# Designing a nanobody against a sugar ABC transporter permease

The target is a sugar ABC transporter permease from Moorena sp. SIO2B7, possibly a single domain of it: MSEAETNIKMIITLQDSELYEHELHEDTQALVNNPMFKEFTEDTASLMTSEQAPEGAKAFGGFLLGMLGAEVSRENLGKVFKFLGDRLGDEQLKMQIETPDGRKLNLEANSKAEFDFLYEKAKDWANTSTEVKE

The starting nanobody, numbered sequentially rather than by an antibody scheme: QVQLQESGGGSVQAGGSLTLSCAASGYTFSDYRYGWFRQAPGKENEGVAAISLSGDYTTYADSVKGRFTISRDNAKDTVYLRMNSLKPEDTAIYYCASKAVGFGRYSRYEYWGQGTQVTVSS

Predicted complex (target, then binder):
Amino acid sequence: MSEAETNIKMIITLQDSELYEHELHEDTQALVNNPMFKEFTEDTASLMTSEQAPEGAKAFGGFLLGMLGAEVSRENLGKVFKFLGDRLGDEQLKMQIETPDGRKLNLEANSKAEFDFLYEKAKDWANTSTEVKE
Amino acid sequence: QVQLQESGGGSVQAGGSLTLSCAASGYTFSDYRYGWFRQAPGKENEGVAAISLSGDYTTYADSVKGRFTISRDNAKDTVYLRMNSLKPEDTAIYYCASKAVGFGRYSRYEYWGQGTQVTVSS
Repeated sequence: MSEAETNIKMIITLQDSELYEHELHEDTQALVNNPMFKEFTEDTASLMTSEQAPEGAKAFGGFLLGMLGAEVSRENLGKVFKFLGDRLGDEQLKMQIETPDGRKLNLEANSKAEFDFLYEKAKDWANTSTEVKE
Repeated sequence: QVQLQESGGGSVQAGGSLTLSCAASGYTFSDYRYGWFRQAPGKENEGVAAISLSGDYTTYADSVKGRFTISRDNAKDTVYLRMNSLKPEDTAIYYCASKAVGFGRYSRYEYWGQGTQVTVSS
């Protein structure tokens, strides 16, 4: 396993126009607390607070609506993407990932098919470090 | 297994009140969110009210806001819809539904009751 300084930072934003704000908040909290998701993110996942709101973010109960942050090893990145893709329904998902060397990738998917396509591109983008060596 | 059973429907004069109940069984009631829906003849199903997992947040359709109140009683595994100031246009079959908490396709109303008729005469 690579050292913690090789972890990829993630910000995940869930959006679903058919959910009330309280439902979206509850679903985001459930994702943070999901045992598999906690395992793949090594228990680093947490709701983002309204004190660090980016432009356009909505707040709910002291948190940013639908937003969570996590750190993911390169080994677990594919597992996180697969986990999200297997569960993605009609909701929209935005994801920002940042490598330890500062490279950033922003993804926005409106369906499972689009997410699966973007996952393959993101994997290729990040995969140079997992393919380099063991 | 999982069942939602509505009761309390009936006929009432315009301006009257009714309270609907929805008894839930077959799962842990407190792990679910609930909504009331209604369908008038020839119309699509519409959301009337929704209540959060904790009960702290409620949402209402504009047409019923201020007249209807949704509540939940976790000790009795029951959801309520108190309907005041009823109008003829409130005439419909009312359905209780539950939605689990979860990311993705599991965040949809999955379980539905059989419905209870509410008729409001002028």

Nothing here was measured in a lab: both the structures and the effects of substitutions are computed predictions.

## 1. Ser52His

In the starting design, our first reference, Ser52 of CDR2 rests against the target's His22. What happens with a histidine in its place?

The substitution is predicted to impair binding, and the variant has no reliable bound structure. The ring may need more room than the serine leaves.

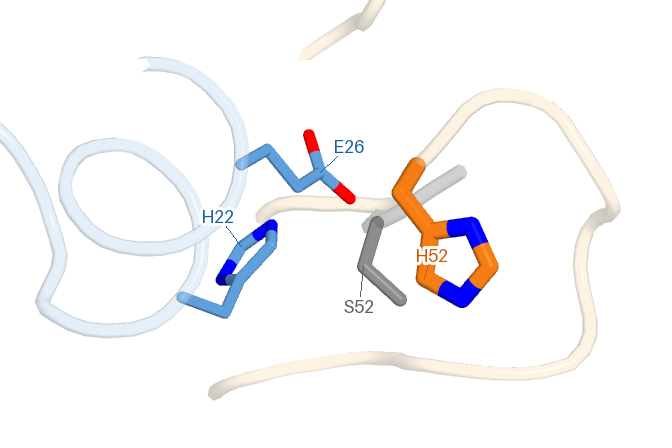
Ser52His near the target's His22 and Glu26, with the old side chain gray, the new one orange and target residues blue. These views use one predicted model apiece and draw its polar contacts as dashes; the text follows the consensus of the predictions, so the two can differ.

## 2. Phe103Tyr and Tyr106His

The nanobody's Phe103, in CDR3, sits among the target's Leu14, Leu31, Leu84, Arg87, Leu88, Glu91 and Leu93, while its Tyr106 has no steady partner. Does changing both rings matter?

Predicted binding is essentially unchanged, so the reference stays. Tyr103 keeps the leucine contacts and hydrogen-bonds to the target's Leu84 backbone, while His106 remains unengaged. The binder's Ser107 loses its hydrogen bond to target Asp27, perhaps offsetting the gain.

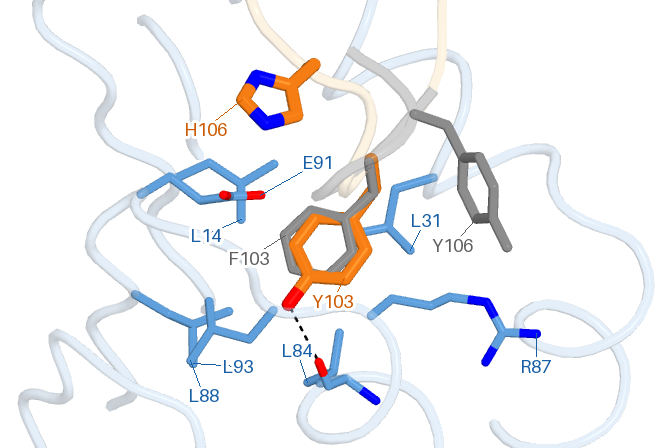
Phe103Tyr and Tyr106His, with the target's Leu14, Leu31, Leu84, Arg87 and Leu88.

## 3. Arg33Glu

Arg33 of CDR1 forms salt bridges with the target's Glu26 and Asp27, touches Glu23 and hydrogen-bonds to its backbone. What does reversing the charge do?

Binding is predicted to be impaired, and no dependable complex emerges. A glutamate would probably be repelled by this acidic helix.

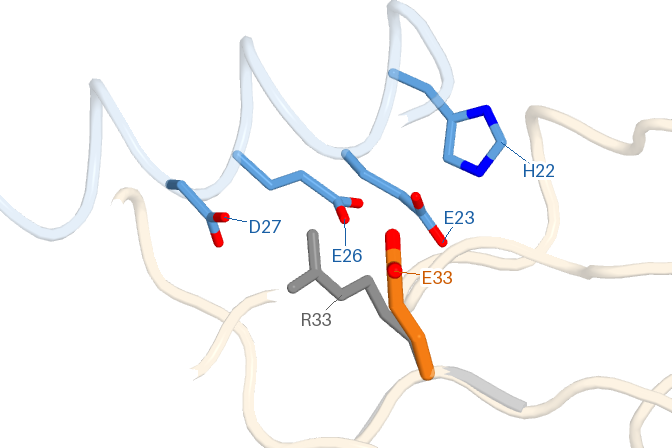
Arg33Glu overlaid on the reference's pose, by the target's Glu23, Glu26 and Asp27.

## 4. Tyr57Asn and Phe103Tyr

Tyr57 of CDR2 lies against the target's His22 and Phe60, and the binder's Phe103 occupies the leucine-lined pocket. How does this pair fare?

It is predicted to improve binding and becomes the reference. Asn57 touches only His22, and Tyr103 again bonds to the target's Leu84 backbone. Elsewhere, the binder's Arg108 gains a salt bridge to target Glu18. The new polar contacts may help, but neither substitution can be credited alone.

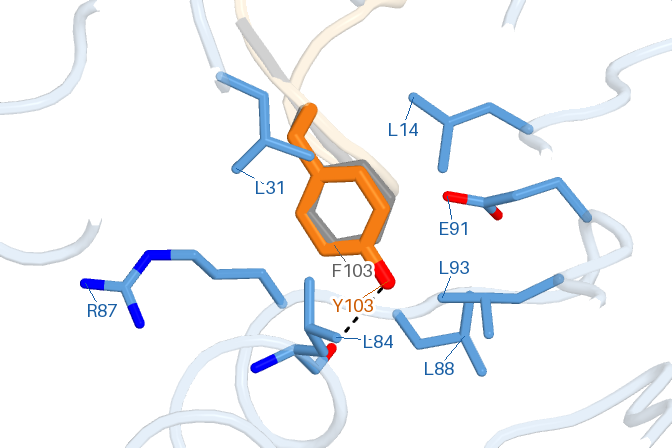
Phe103Tyr among the target's Leu14, Leu31, Leu84, Arg87 and Leu93.

## 5. Thr59Ile and Val101Pro

The binder's Thr59 touches target Tyr20 and hydrogen-bonds to His22, while its Val101 leans on target Glu26. What comes of isoleucine and proline here?

Together they are predicted to improve binding, and both are carried forward. Ile59 keeps the Tyr20 contact without the hydrogen bond, and Pro101 still meets Glu26. The binder's Arg105 gains a salt bridge to target Asp16, while its Lys99 loses one to Glu23. Isoleucine may suit the aromatic ring better, and proline may stiffen CDR3.

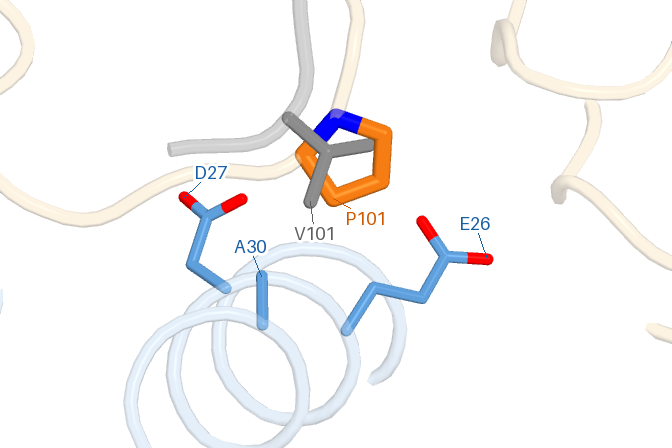
Val101Pro beside the target's Glu26, Asp27 and Ala30.

## 6. Ser52Asn and Pro101Gly

The nanobody's Ser52 and Pro101 contact the target's His22 and Glu26, respectively. What if one grows and the other shrinks?

This variant is predicted to impair binding greatly, and its placement on the target is uncertain. Asparagine may crowd His22, as histidine may have, or glycine may loosen the loop.

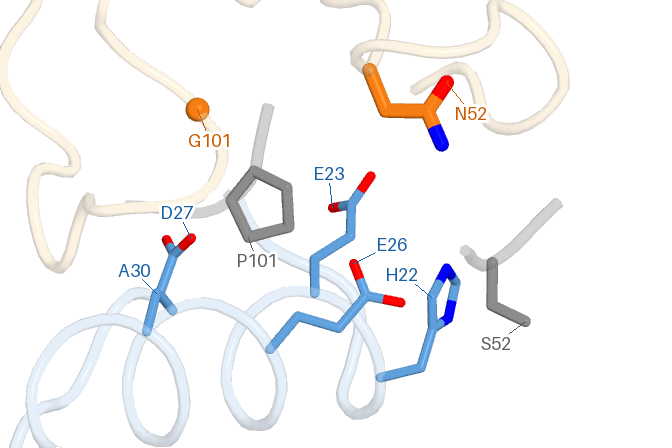
Ser52Asn and Pro101Gly near the target's His22, Glu23, Glu26 and Asp27.

## 7. Ile59Tyr and Pro101Arg

The binder's Ile59 lies against target Tyr20, and its Pro101 against target Glu26. How do an aromatic ring and a positive charge do beside those partners?

The pair is predicted to impair binding severely, leaving no trustworthy complex. Both matches sound chemically reasonable, but either side chain could be too large for its site.

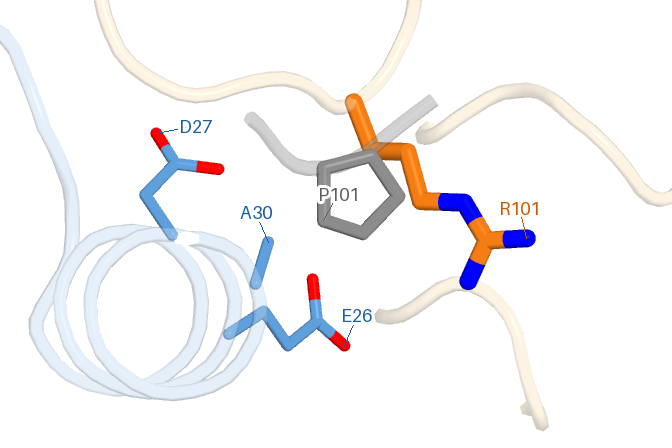
Pro101Arg by the target's Glu26, Asp27 and Ala30.

## 8. Leu53Lys and Tyr103Trp

Leu53 of CDR2 meets the target's Glu26 through both packing and a backbone hydrogen bond. The binder's Tyr103 fills the pocket and bonds to target Leu84. What do lysine and tryptophan bring?

They are predicted to impair binding sharply. Lys53 keeps only the backbone bond and makes no salt bridge. Trp103 reaches the target's Asp27 but loses Leu31 and the hydrogen bond to Leu84, suggesting that the larger ring seats less well.

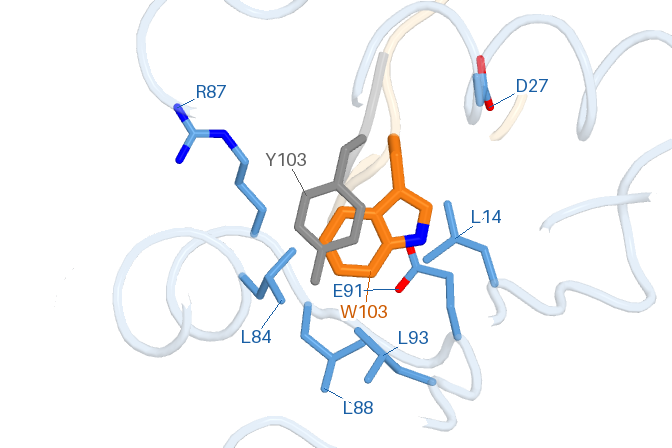
Tyr103Trp with the target's Leu14, Asp27, Leu84, Arg87 and Leu88.

## 9. Arg33Pro and Gly102Leu

The nanobody's Arg33 pairs with target Glu26 and Asp27, and the backbone of its Gly102 also bonds to Asp27. What follows when both become nonpolar side chains?

The substitutions are predicted to impair binding heavily, and no convincing bound arrangement is found. Proline cannot make the salt bridges, and leucine may strain a turn suited to glycine.

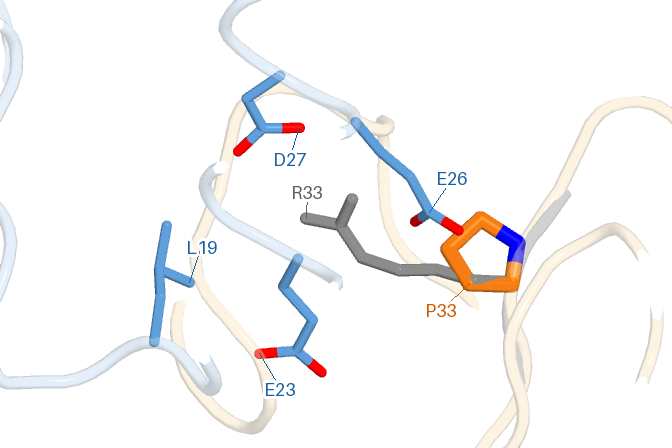
Arg33Pro overlaid on the reference's pose, near the target's Glu23, Glu26 and Asp27.

## 10. Tyr106His

In the current reference, the binder's Tyr106 rests on the target's Leu88 and Gly89. What does histidine do in this setting?

It is predicted to improve binding, making this variant the reference. His106 only grazes the target's Leu88, Gly89 and Asp90, so its own contacts do not explain the gain. Its neighbor Arg105 gains a backbone hydrogen bond to target Glu91, so the smaller ring may let CDR3 settle closer. This substitution was also in the neutral variant 2, where its partner and background differed.

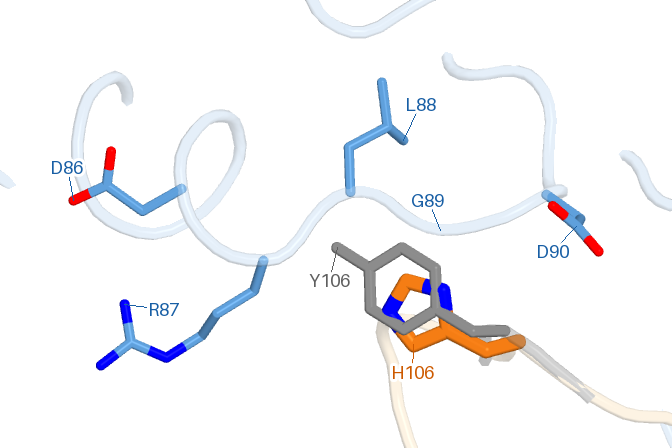
Tyr106His beside the target's Leu88, Gly89 and Asp90.

## 11. Ile59Leu and Arg105Met

The binder's Ile59 touches target Tyr20. Its Arg105 forms salt bridges with the target's Asp16 and Glu18, touches Leu19, and bonds through its backbone to Asp90 and Glu91. What is the effect of leucine and methionine?

They are predicted to impair binding by a wide margin, with no reliable docking. Losing the arginine's charge is a plausible cause, though the leucine may contribute.

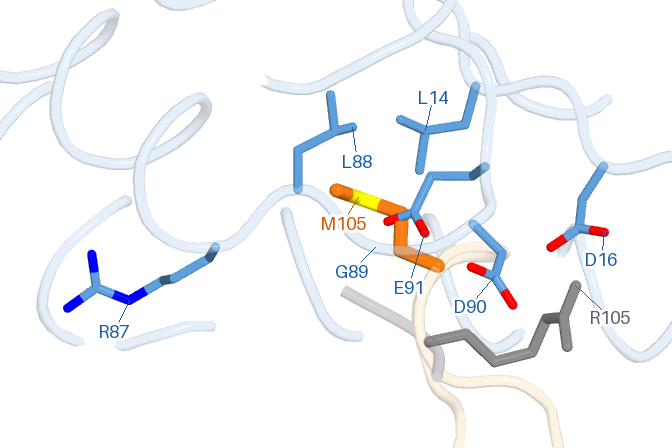
Arg105Met overlaid on the reference's pose, with the target's Asp16, Asp90 and Glu91.

## 12. Ser52Tyr and Ile59Leu

The nanobody's Ser52 and Ile59 face the target's His22 and Tyr20, respectively. How does this patch respond to tyrosine and leucine?

Again the variant is predicted to impair binding greatly, and the complex is poorly defined. Tyrosine fits the idea that position 52 has little room. Ile59Leu was also in variant 11, however, so it cannot be assumed harmless.

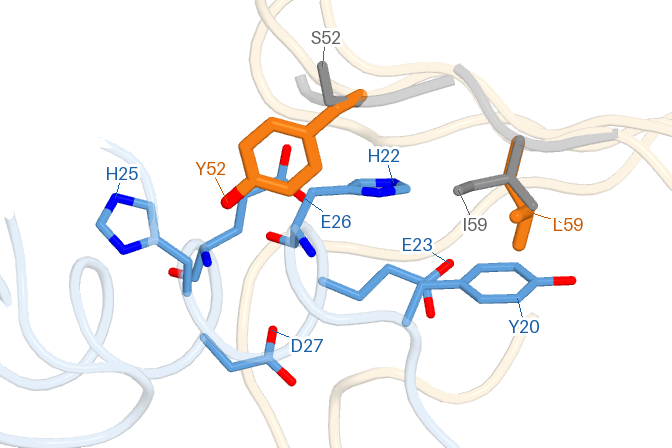
Ser52Tyr and Ile59Leu overlaid on the reference's pose, by the target's Tyr20 and His22.

## 13. Pro101Phe and Tyr103Trp

The binder's Pro101 sits against target Glu26, and its Tyr103 in the leucine pocket. What happens with larger rings at both positions?

Binding is predicted to be badly impaired, and no credible bound structure results. Either ring, or both, may overfill the space between CDR3 and the target.

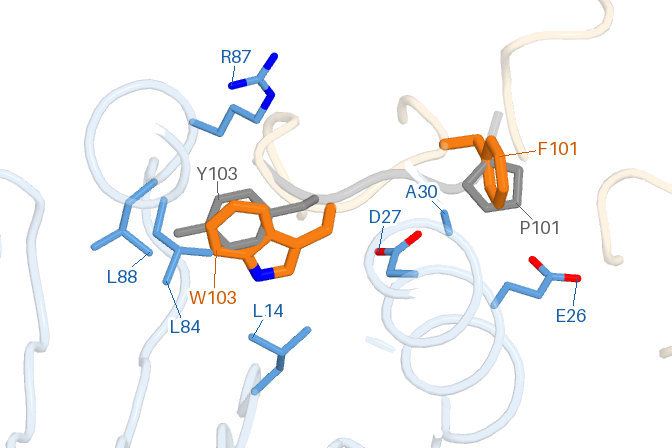
Pro101Phe and Tyr103Trp with the target's Glu26, Asp27, Leu84 and Leu88.

## 14. Gly102Met and Tyr103Val

The nanobody's Gly102 bonds through its backbone to target Asp27, next to the pocket-filling Tyr103. What if the bulk moves one position back?

The change is predicted to impair binding strongly. Met102 keeps the backbone bond, but Val103 leaves the target's leucines and merely brushes Arg87 and Glu91. The binder's Arg105 also loses its salt bridge to target Glu18. Valine is probably too short to anchor the loop, though methionine may share the blame.

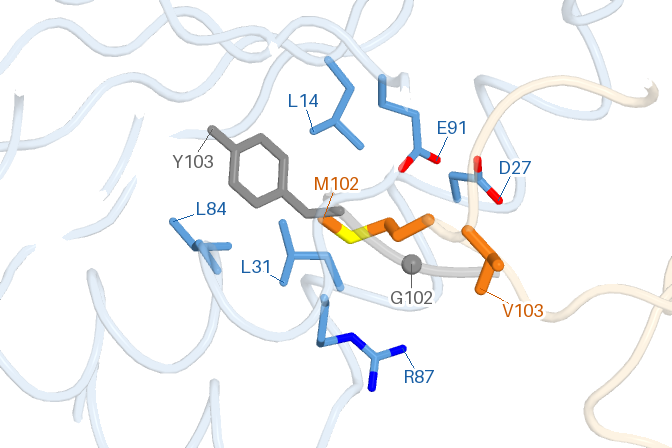
Gly102Met and Tyr103Val, with the reference overlaid on the variant's pose, near the target's Leu14, Asp27, Arg87 and Glu91.

## 15. Arg33His and Leu53Asn

The binder's Arg33 and Leu53 both engage target Glu26, and the arginine also reaches Glu23 and Asp27. How do histidine and asparagine compare?

They are predicted to impair binding drastically, and the nanobody cannot be placed with confidence. Histidine is shorter than arginine and mostly uncharged, so it probably cannot sustain the salt bridges. Asparagine may also give up the leucine's packing.

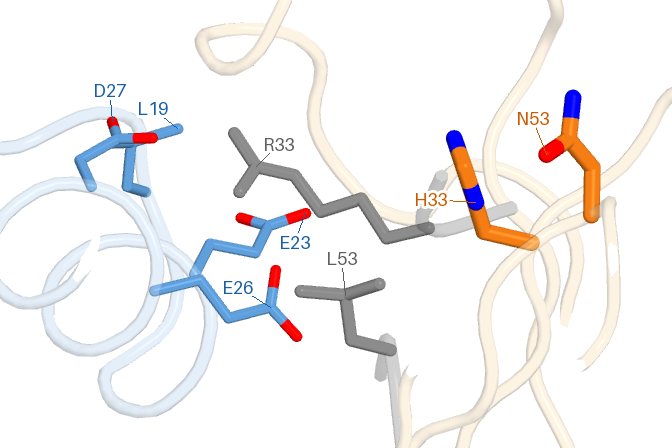
Arg33His and Leu53Asn by the target's Glu23, Glu26 and Asp27.

## 16. Arg108Gln

Arg108 of CDR3 lies along the target's Glu18, Leu19 and Tyr20, bonds to the Glu18 backbone and forms a salt bridge with Glu23. What does a neutral polar residue do here?

Glutamine is predicted to impair binding. It makes no lasting contact, and the binder's Arg105 also loses its salt bridges to target Asp16 and Glu18. The arginine's reach and charge seem to hold this stretch of CDR3 in place.

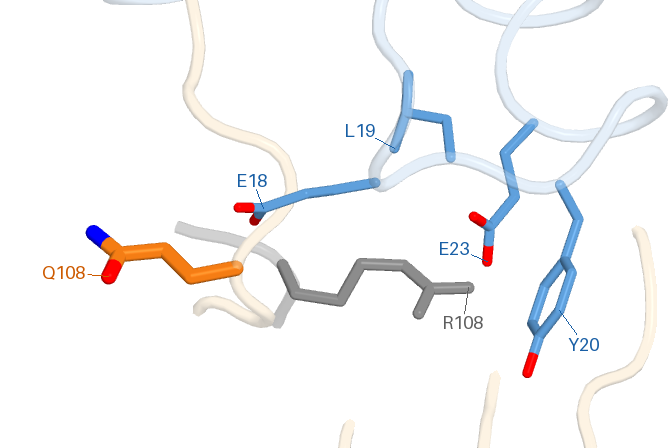
Arg108Gln with the target's Glu18, Leu19, Tyr20 and Glu23.

## 17. Ala50Val and Gly104Tyr

The nanobody's Ala50 touches target Tyr20, and its Gly104 makes a backbone hydrogen bond to target Glu91. What does added bulk do at these sites?

The pair is predicted to impair binding. Val50 still touches Tyr20, while Tyr104 trades the backbone bond for contact with target Arg87. The binder's Arg105 again loses its salt bridges, suggesting a displaced loop, though neither substitution was tried alone.

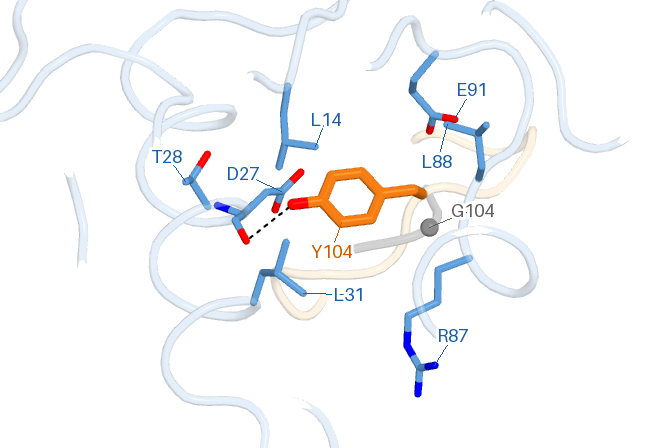
Gly104Tyr near the target's Arg87, Leu88 and Glu91.

## The resulting design

The best design is variant 10, which carries Tyr57Asn, Thr59Ile, Val101Pro, Phe103Tyr and Tyr106His. Its modelled interface is confident, and it is predicted to bind far better than the start.

Its sequence is: QVQLQESGGGSVQAGGSLTLSCAASGYTFSDYRYGWFRQAPGKENEGVAAISLSGDNTIYADSVKGRFTISRDNAKDTVYLRMNSLKPEDTAIYYCASKAPGYGRHSRYEYWGQGTQVTVSS

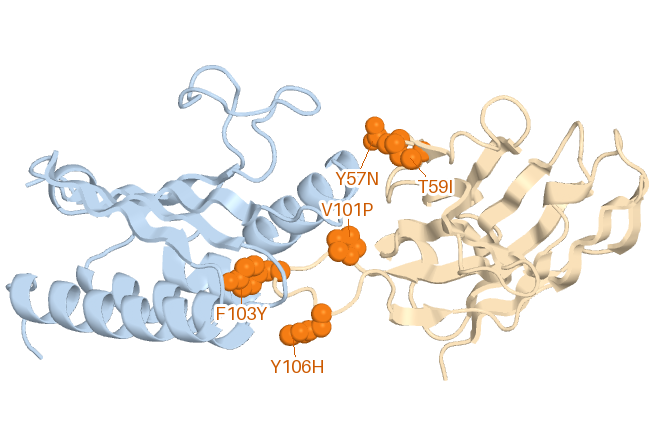
The final complex, with the target pale blue, the binder pale orange and side chains that differ from the start as orange spheres.

## What this target wants

The predictions favor an aromatic anchor flanked by positive charges. Tyrosine at binder position 103 fills the target's leucine pocket and bonds to the Leu84 backbone. Phenylalanine also fits, while variants containing tryptophan or valine fare poorly. Arginines at binder positions 33, 105 and 108 meet the target's acidic Glu26 and Asp27, Asp16 and Glu18, and Glu23, respectively. Single substitutions support this at 33 and 108.

Around these, the predictions favor compact binder residues: serine at 52, proline at 101, glycines at 102 and 104, and histidine rather than tyrosine at 106. Leu53, Asn57 and Ile59 complete the face against the target's Glu26, His22 and Tyr20. Most of these preferences rest on paired substitutions and are less certain. The changes to avoid are removing or reversing the arginines' charge, resizing the anchor's ring substantially, and adding bulk at 52, 101, 102 or 104.